The starting design was a 63-residue minibinder against 2-hydroxychromene-2-carboxylate isomerase from Hyphomicrobiales. All structures and binding effects here were computed, and none was tested experimentally.

Target: MILKKVKCFFNFRSPYAYLGVKKAIEENIDMEFFPLCYMPKEIVEFFVKASGNEYKRSYLYLDCERLFKQIGIENVGDILSKEANWPKVHAAWLSANDNGLGNDFMMEAFNQRWHQKNDLGHTEIISNICEKIGFSSDTALSAMDDKDFDDRLKSYTKIMRKYKVFGVATFVYEGEIFWGQDRVYALKDKINE

Starting binder: MSDDETDDQVIMSFFDLLDDLAPNNDDDIFSFSEILSLFREAMRRRGNDDDDLFENLLSVFLR

Modelled complex:
């Protein structure tokens, strides 16, 4: 009997995407990964309308710091302030994924950003990731500037709309959606039913 | 003008900028970099330099 894979929507920017993916891997959940580095206009408008609450902002940073502290990582504020050309970072991942190394790339990129506090916006860091996982740096860097890869990244908004995904990490199992690192236990319970 | 009214004007200006960039239905998607750039421009057009408003925007996209 072939078990259905979980769809996992992630990105490299979000601390909660990393925490969710890490927890799901620790729970031995078999996943197919979908990069969300583009957002539909209606989702952007929804989040921008919600952006005026300083109390929620303070809570999210507090919650992020305490969750990272539980896994031995402190002071993530500096790396959270560093923005990259996120589509280019995910294009590098997509090229590795095309060659069967997507999971390896993803986990090393998370290591670089969250454990090593390195800026994924630097091509030197992307090259280091490739070297560590045995993937071609030239292939990854070429994908970062390739319109066809960028178009593929944009196309993931179609499946995002299909499953009504609005944030990361989000897991989809047999059409049921689980949003956030704090829902991985419910996802695992559902899989084991 | 209250801070809430000024913030609303920035948000409305941001929506106008989104509409200008994505007049076609199939082009109604944005990268995070584009969102930040447009929000900075909306703030600039309204003379709003409130760092808390921008930080609130950054925080809602953490999840």
């Amino acid at each position: 009997m072939i078990l259905k894979k979980v769809k996992c929507f992630f990105n490299f920017r979000s601390p909660y995407a990393y925490l969710g993916v890490k927890k799901a891997i620790e729970e031995n959940i078999d996943m197919e990964f979908f990069p969300l580095c583009y957002m539909p206009k209606e989702i952007v408008e929804f989040f921008v309308k919600a952006s005026g609450n300083e109390y929620k902002r303070s809570y999210l940073y507090l919650d992020c710091e305490r969750l990272f502290k539980q896994i031995g990582i402190e002071n993530v504020g500096d790396i959270l302030s560093k923005e990259a050309n996120w589509p280019k970072v995910h294009a590098a991942w997509l090229s590795a994924n095309d060659n069967g190394l997507g999971n390896d790339f993803m986990m090393e990129a998370f290591n670089q950003r969250w454990h090593q506090k390195n800026d994924l916006g630097h091509t030197e860091i992307i090259s280091n990731i490739c070297e560590k996982i045995g993937f071609s740096s030239d292939t990854a860097l070429s994908a970062m500037d390739d319109k066809d890869f960028d178009d593929r990244l944009k196309s993931y908004t179609k499946i995002m709309r299909k499953y009504k995904v609005f944030g990361v990490a989000t897991f989809v199992y047999e059409g049921e959606i689980f949003w956030g690192q704090d829902r991985v236990y419910a996802l695992k319970d559902k899989i084991n039913e | 003008m209250s801070d809430d009214e000024t913030d609303d004007q920035v948000i409305m200006s941001f929506f106008d900028l989104l509409d200008d960039l994505a007049p076609n239905n199939d082009d109604d998607i944005f990268s995070f970099s584009e969102i930040l750039s447009l929000f900075r421009e909306a703030m600039r057009r309204r003379g709003n330099d409130d760092d808390d408003l921008f930080e609130n925007l950054l925080s809602v996209f953490l999840r």

The binder's first helix lay along the target helix spanning K41 to K49, and the following loop made backbone hydrogen bonds with target M39 and K41. Its second helix reached target R13, E83 and W86, while its third helix and tail ran past target R57 and F47 to Y16 and W179.

## Step 1: F15Y + F30I

Binder F15 rested on target E45, V48 and K49, and F30 on target K41. The change seemed to hurt predicted binding and was discarded. Y15 kept its neighbors and added a hydrogen bond to the K49 backbone. I30 held the backbone bond to target M39 but left K41, a possible cost that this pair could not isolate.

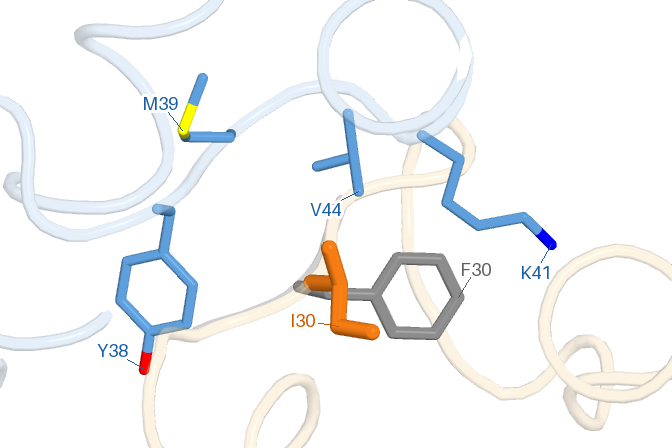
F30I beside target M39, K41 and V44, with the old side chain gray, the new one orange and target residues blue. These views use one predicted model apiece and draw its polar contacts as dashes; the discussion ignores those that don't recur across predictions.

## Step 2: F32D + L62M

Binder F32 touched target R13, E83 and W86, while L62 touched target P15 and Y61. Predicted binding dropped, so neither substitution stayed. M62 reached further, to target Y16, L60 and C64. D32 formed a salt bridge with R13 but lost E83 and W86, and the charge pair may have been poor compensation for aromatic packing.

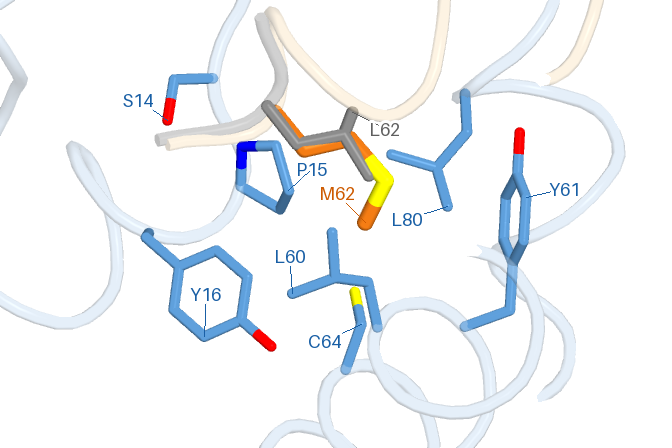
L62M among target P15, Y16, L60, Y61 and C64.

## Step 3: F39M + L57Y

Binder F39 and L57 both only grazed target V48. In this variant, predicted recognition about equaled that of the running best, which stayed in place. M39 settled against V48 and Y57 against target S51, but these peripheral contacts apparently added little.

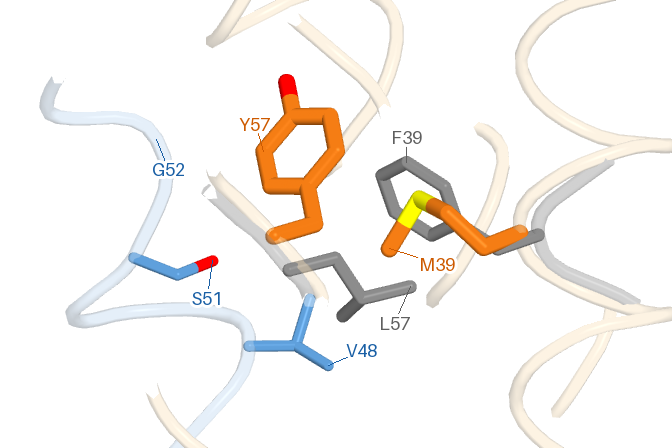
L57Y and F39M near target V48, S51 and G52.

## Step 4: I29L

Binder I29 sat among target Y38, M39, P40, K154 and T157. The change seemed to do little to predicted binding and was not kept. Leucine lost M39 but retained the rest, suggesting some freedom in the shape of this hydrophobic side chain.

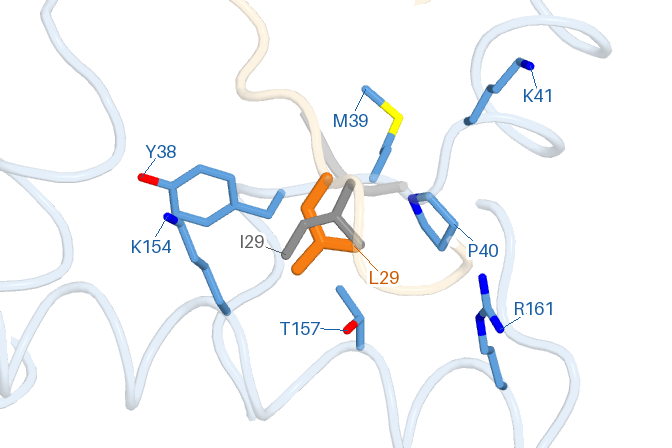
I29L among target Y38, M39, P40, K154 and T157.

## Step 5: F30I + I35F

Binder F30 leaned on target K41, and I35 on target V44. Modeled binding fell, and the pair was rejected. Both new residues touched V44, and F35 also reached target V48, but I30 again left K41. F30I had now appeared in two poorer variants, making it a suspect, although it was never tried alone.

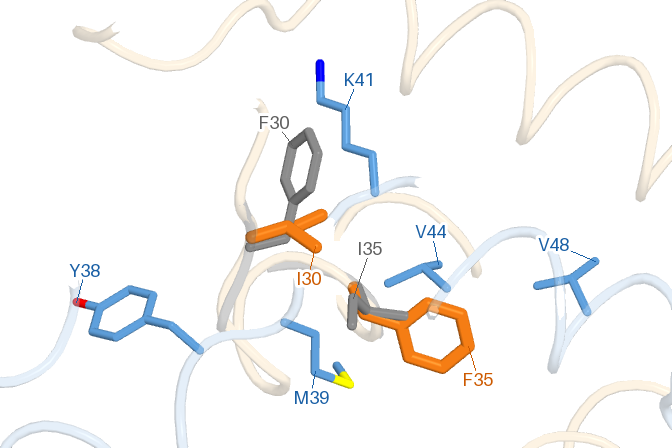
F30I and I35F near target K41, V44 and V48.

## Step 6: F14M + I29V

Binder F14 covered target V44 and V48, and I29 lay between target Y38 to P40 and the helix carrying K154. Predicted recognition roughly matched the running best, so nothing was carried forward. M14 lost V44 and V29 lost P40. Binder L18 moved onto V44, perhaps making up some of the difference.

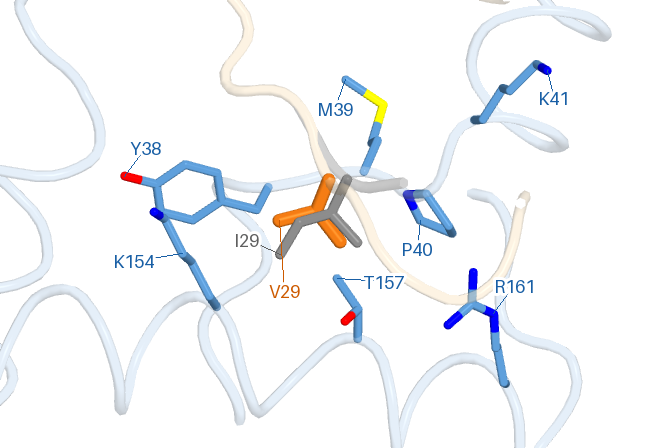
I29V beside target Y38, M39, P40, K154 and T157.

## Step 7: S31F

Binder S31 was tucked against target Y38 and P87. This change seemed to hurt predicted binding severely and was discarded. No reliable bound arrangement emerged, so there were no new contacts to interpret. Most likely the space that held a serine could not take a phenyl ring without displacing the loop.

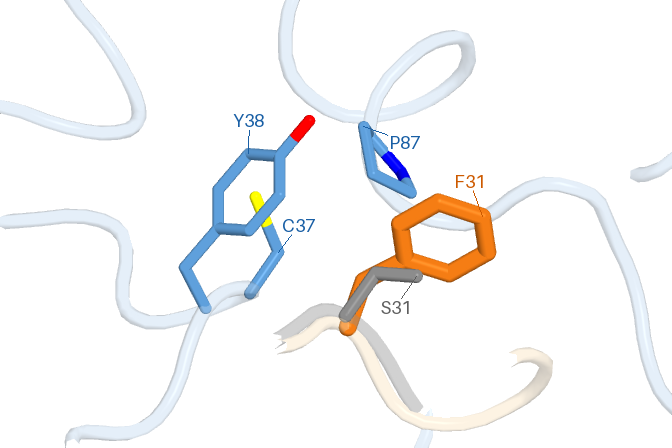
S31F next to target C37, Y38 and P87.

## Step 8: L58K + R63I

Binder L58 only brushed target R13, Y61 and E83. The terminal R63 lay on target Y16 and W179 and formed a salt bridge with target D182. Predicted binding rose, and this became the running best.

K58 hydrogen-bonded to the target S81 backbone, lay against E83 and bonded to R13 through its own backbone. I63 gave up the salt bridge but added target F47, keeping the backbone bonds to target V168 and W179. Lysine plausibly suited the polar patch and isoleucine the aromatic one, though their contributions were not separated.

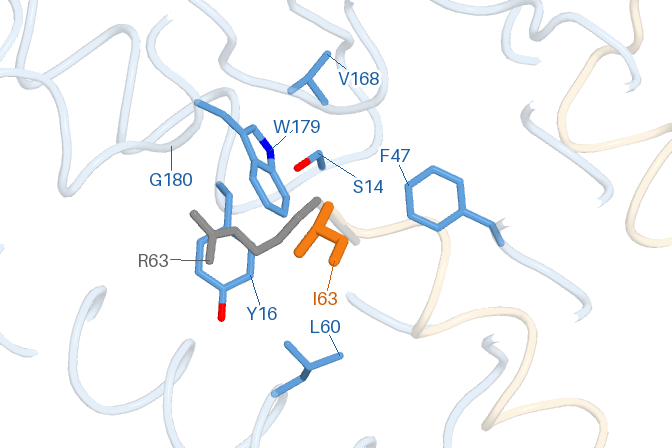
R63I among target Y16, F47, V168 and W179.

## Step 9: F15K + V60Y

Binder F15 lay across target E45, V48 and K49, and V60 touched target F47 and S51. Predicted recognition was poorer than in the running best, and the pair was dropped. Y60 added target A50 and K56, but K15 lost the ring's packing and put a positive charge near K49. Binder I63 also lost its F47 contact and W179 hydrogen bond. K15 looked unfavorable, but the bulkier tyrosine may have contributed.

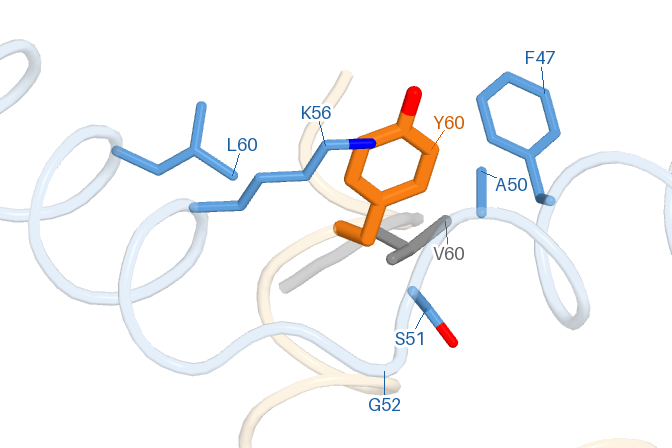
V60Y beside target F47, A50, S51 and K56.

## Step 10: L18M

Binder L18 touched target K41. The substitution seemed to make little predicted difference, so leucine stayed. Methionine extended to target V44 and E45, but its greater flexibility may have offset the extra packing.

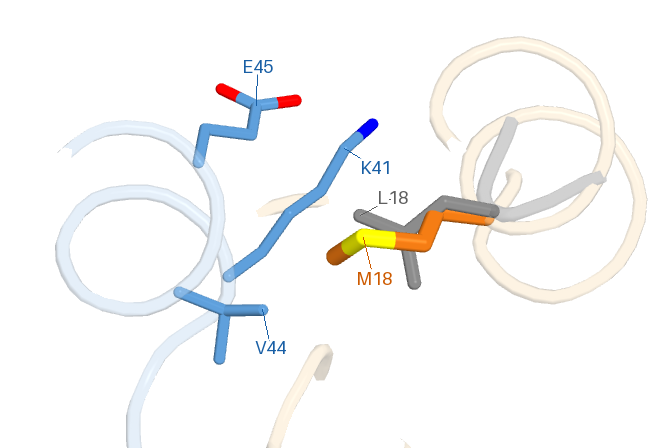
L18M against target K41, V44 and E45.

## Step 11: D28P + L36F

Binder D28 touched target K41 and shared a backbone hydrogen bond with it, while L36 touched target E83. Computed binding rose, and both substitutions were carried forward. P28 preserved the K41 contacts, F36 added target R13, and binder D27 gained a salt bridge with target R161. Proline may have stiffened the loop, and an aromatic ring suits an arginine neighbor, so either could have helped.

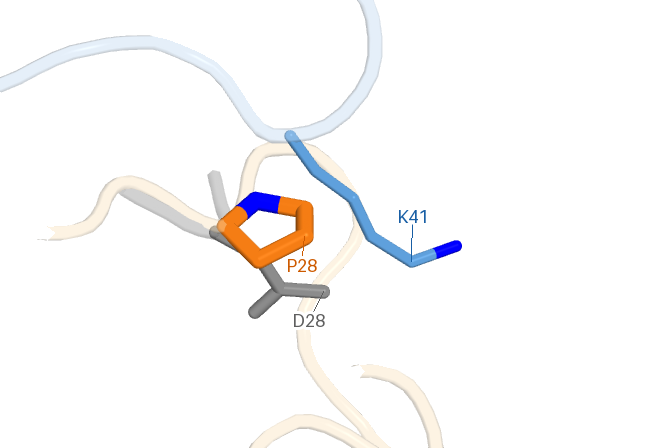
D28P beside target K41.

## Step 12: P28D + F61S

Binder P28 held target K41, and F61 nestled among target M39, V44, F47 and V48. Predicted recognition fell below that of the running best, which was retained. S61 added a hydrogen bond to target R13 but kept only F47 of its hydrophobic partners. With D28 restored, the backbone there bonded to target R161, but binder D27 lost its salt bridge and I29 left target Y38 and P40. Both the emptied pocket and the shifted loop were plausible causes.

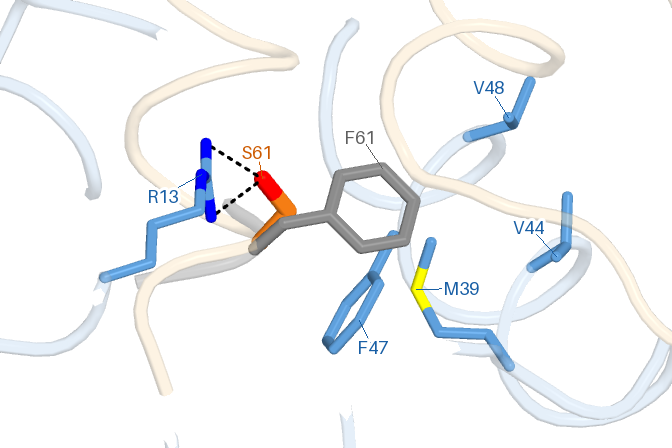
F61S among target R13, M39, V44, F47 and V48.

## Step 13: V60E

Binder V60 rested on target F47 and S51. The change seemed to help predicted binding and joined the running best. Glutamate kept both contacts, added target A50 and formed a salt bridge with target K56. Tyrosine had reached the same residues in step 9, alongside F15K, so the complementary charge was the likeliest advantage here.

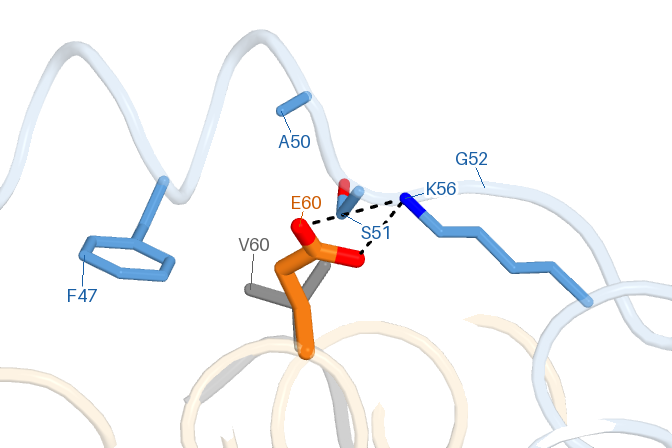
V60E with target F47, A50, S51 and K56.

## Step 14: D7F + F61L

Binder D7 had no stable target contact, while F61 occupied the pocket lined by target M39, V44, F47 and V48. Predicted binding stayed about level, and the pair was not adopted. F7 found target S51 and G52, and L61 retained M39 and F47 but lost both valines. Leucine may have been hydrophobic enough, or F7 may have masked a loss.

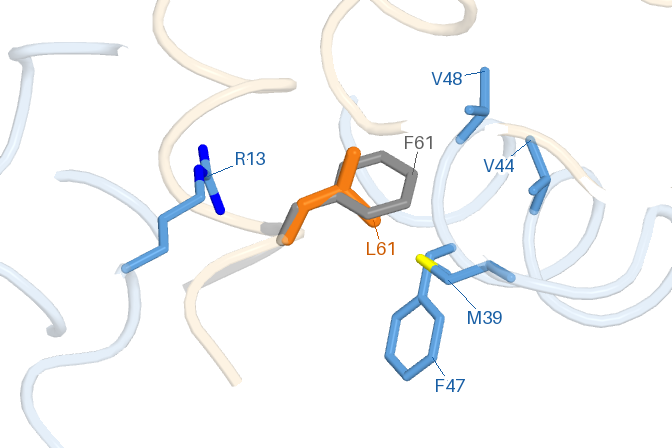
F61L among target M39, V44, F47 and V48.

## Step 15: E34Q

Binder E34 made no lasting contact with the target. Predicted recognition was essentially that of the running best, and glutamate stayed. Q34 only skimmed target Y38, so this charge probably mattered little to the interface.

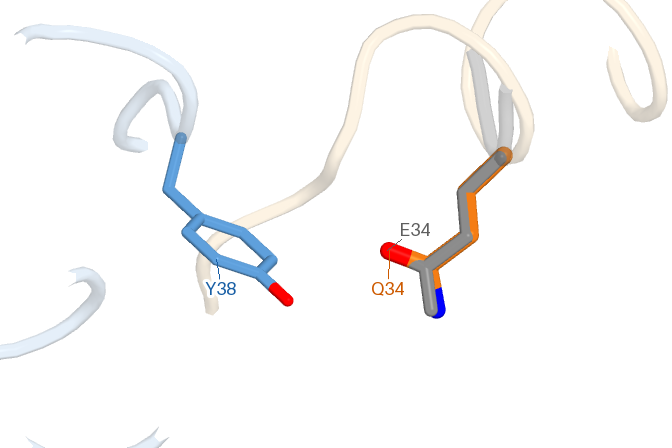
E34Q near target Y38.

## Step 16: D52S

Binder D52 formed a salt bridge with target R57 but also sat near the like-charged target E54. The change seemed to leave predicted binding about the same and was not kept. Serine hydrogen-bonded to R57, so losing an attraction and a repulsion together may have evened out.

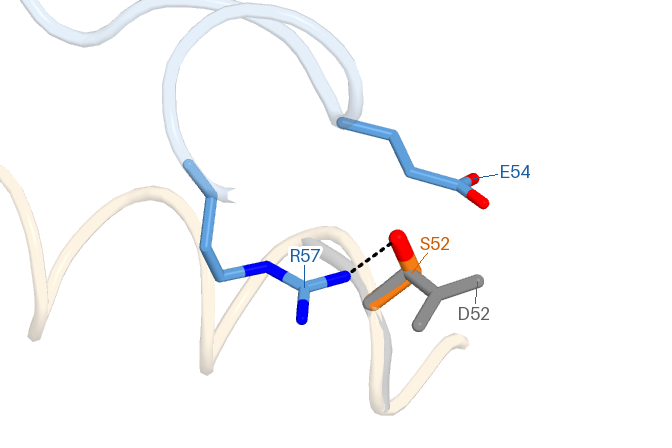
D52S beside target E54 and R57.

## Overall result

The best design was the one from step 13, carrying D28P + L36F + L58K + V60E + R63I. It had a confidently modeled interface and was predicted to bind far better than the start.

Final binder: MSDDETDDQVIMSFFDLLDDLAPNNDDPIFSFSEIFSLFREAMRRRGNDDDDLFENLKSEFLI

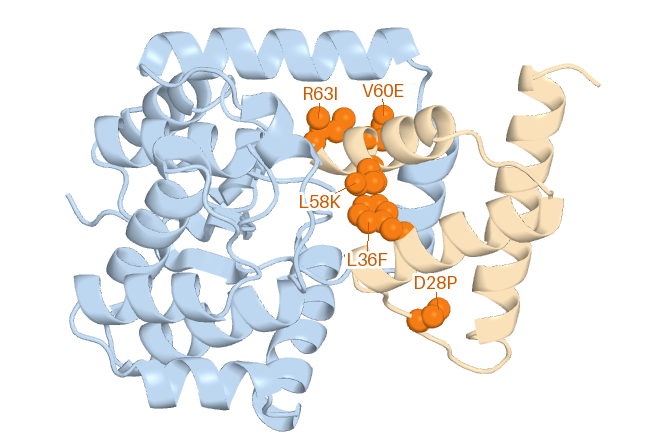
The final complex, with the target pale blue, the binder pale orange and side chains that differ from the start shown as orange spheres.

The predictions favored hydrophobic cover for target M39, V44, F47 and V48, supplied largely by binder F14, F15, F30 and F61. They also favored a loop with backbone bonds to target M39 and K41, an aliphatic residue at binder position 29 and a small one at 31. The clearest single gain came from glutamate at binder position 60, facing target K56. P28 with F36, and K58 with I63, were favored as pairs, placing a ring by target R13, a lysine by target S81 and a hydrophobic terminus by target Y16 and W179.

Above all, the predictions argued against bulk at binder position 31. More tentatively, since these came paired with other substitutions, they disfavored F30I and trading the binder's rings at 15, 32 or 61 for charged or small polar side chains. Extra contacts alone often brought no predicted benefit.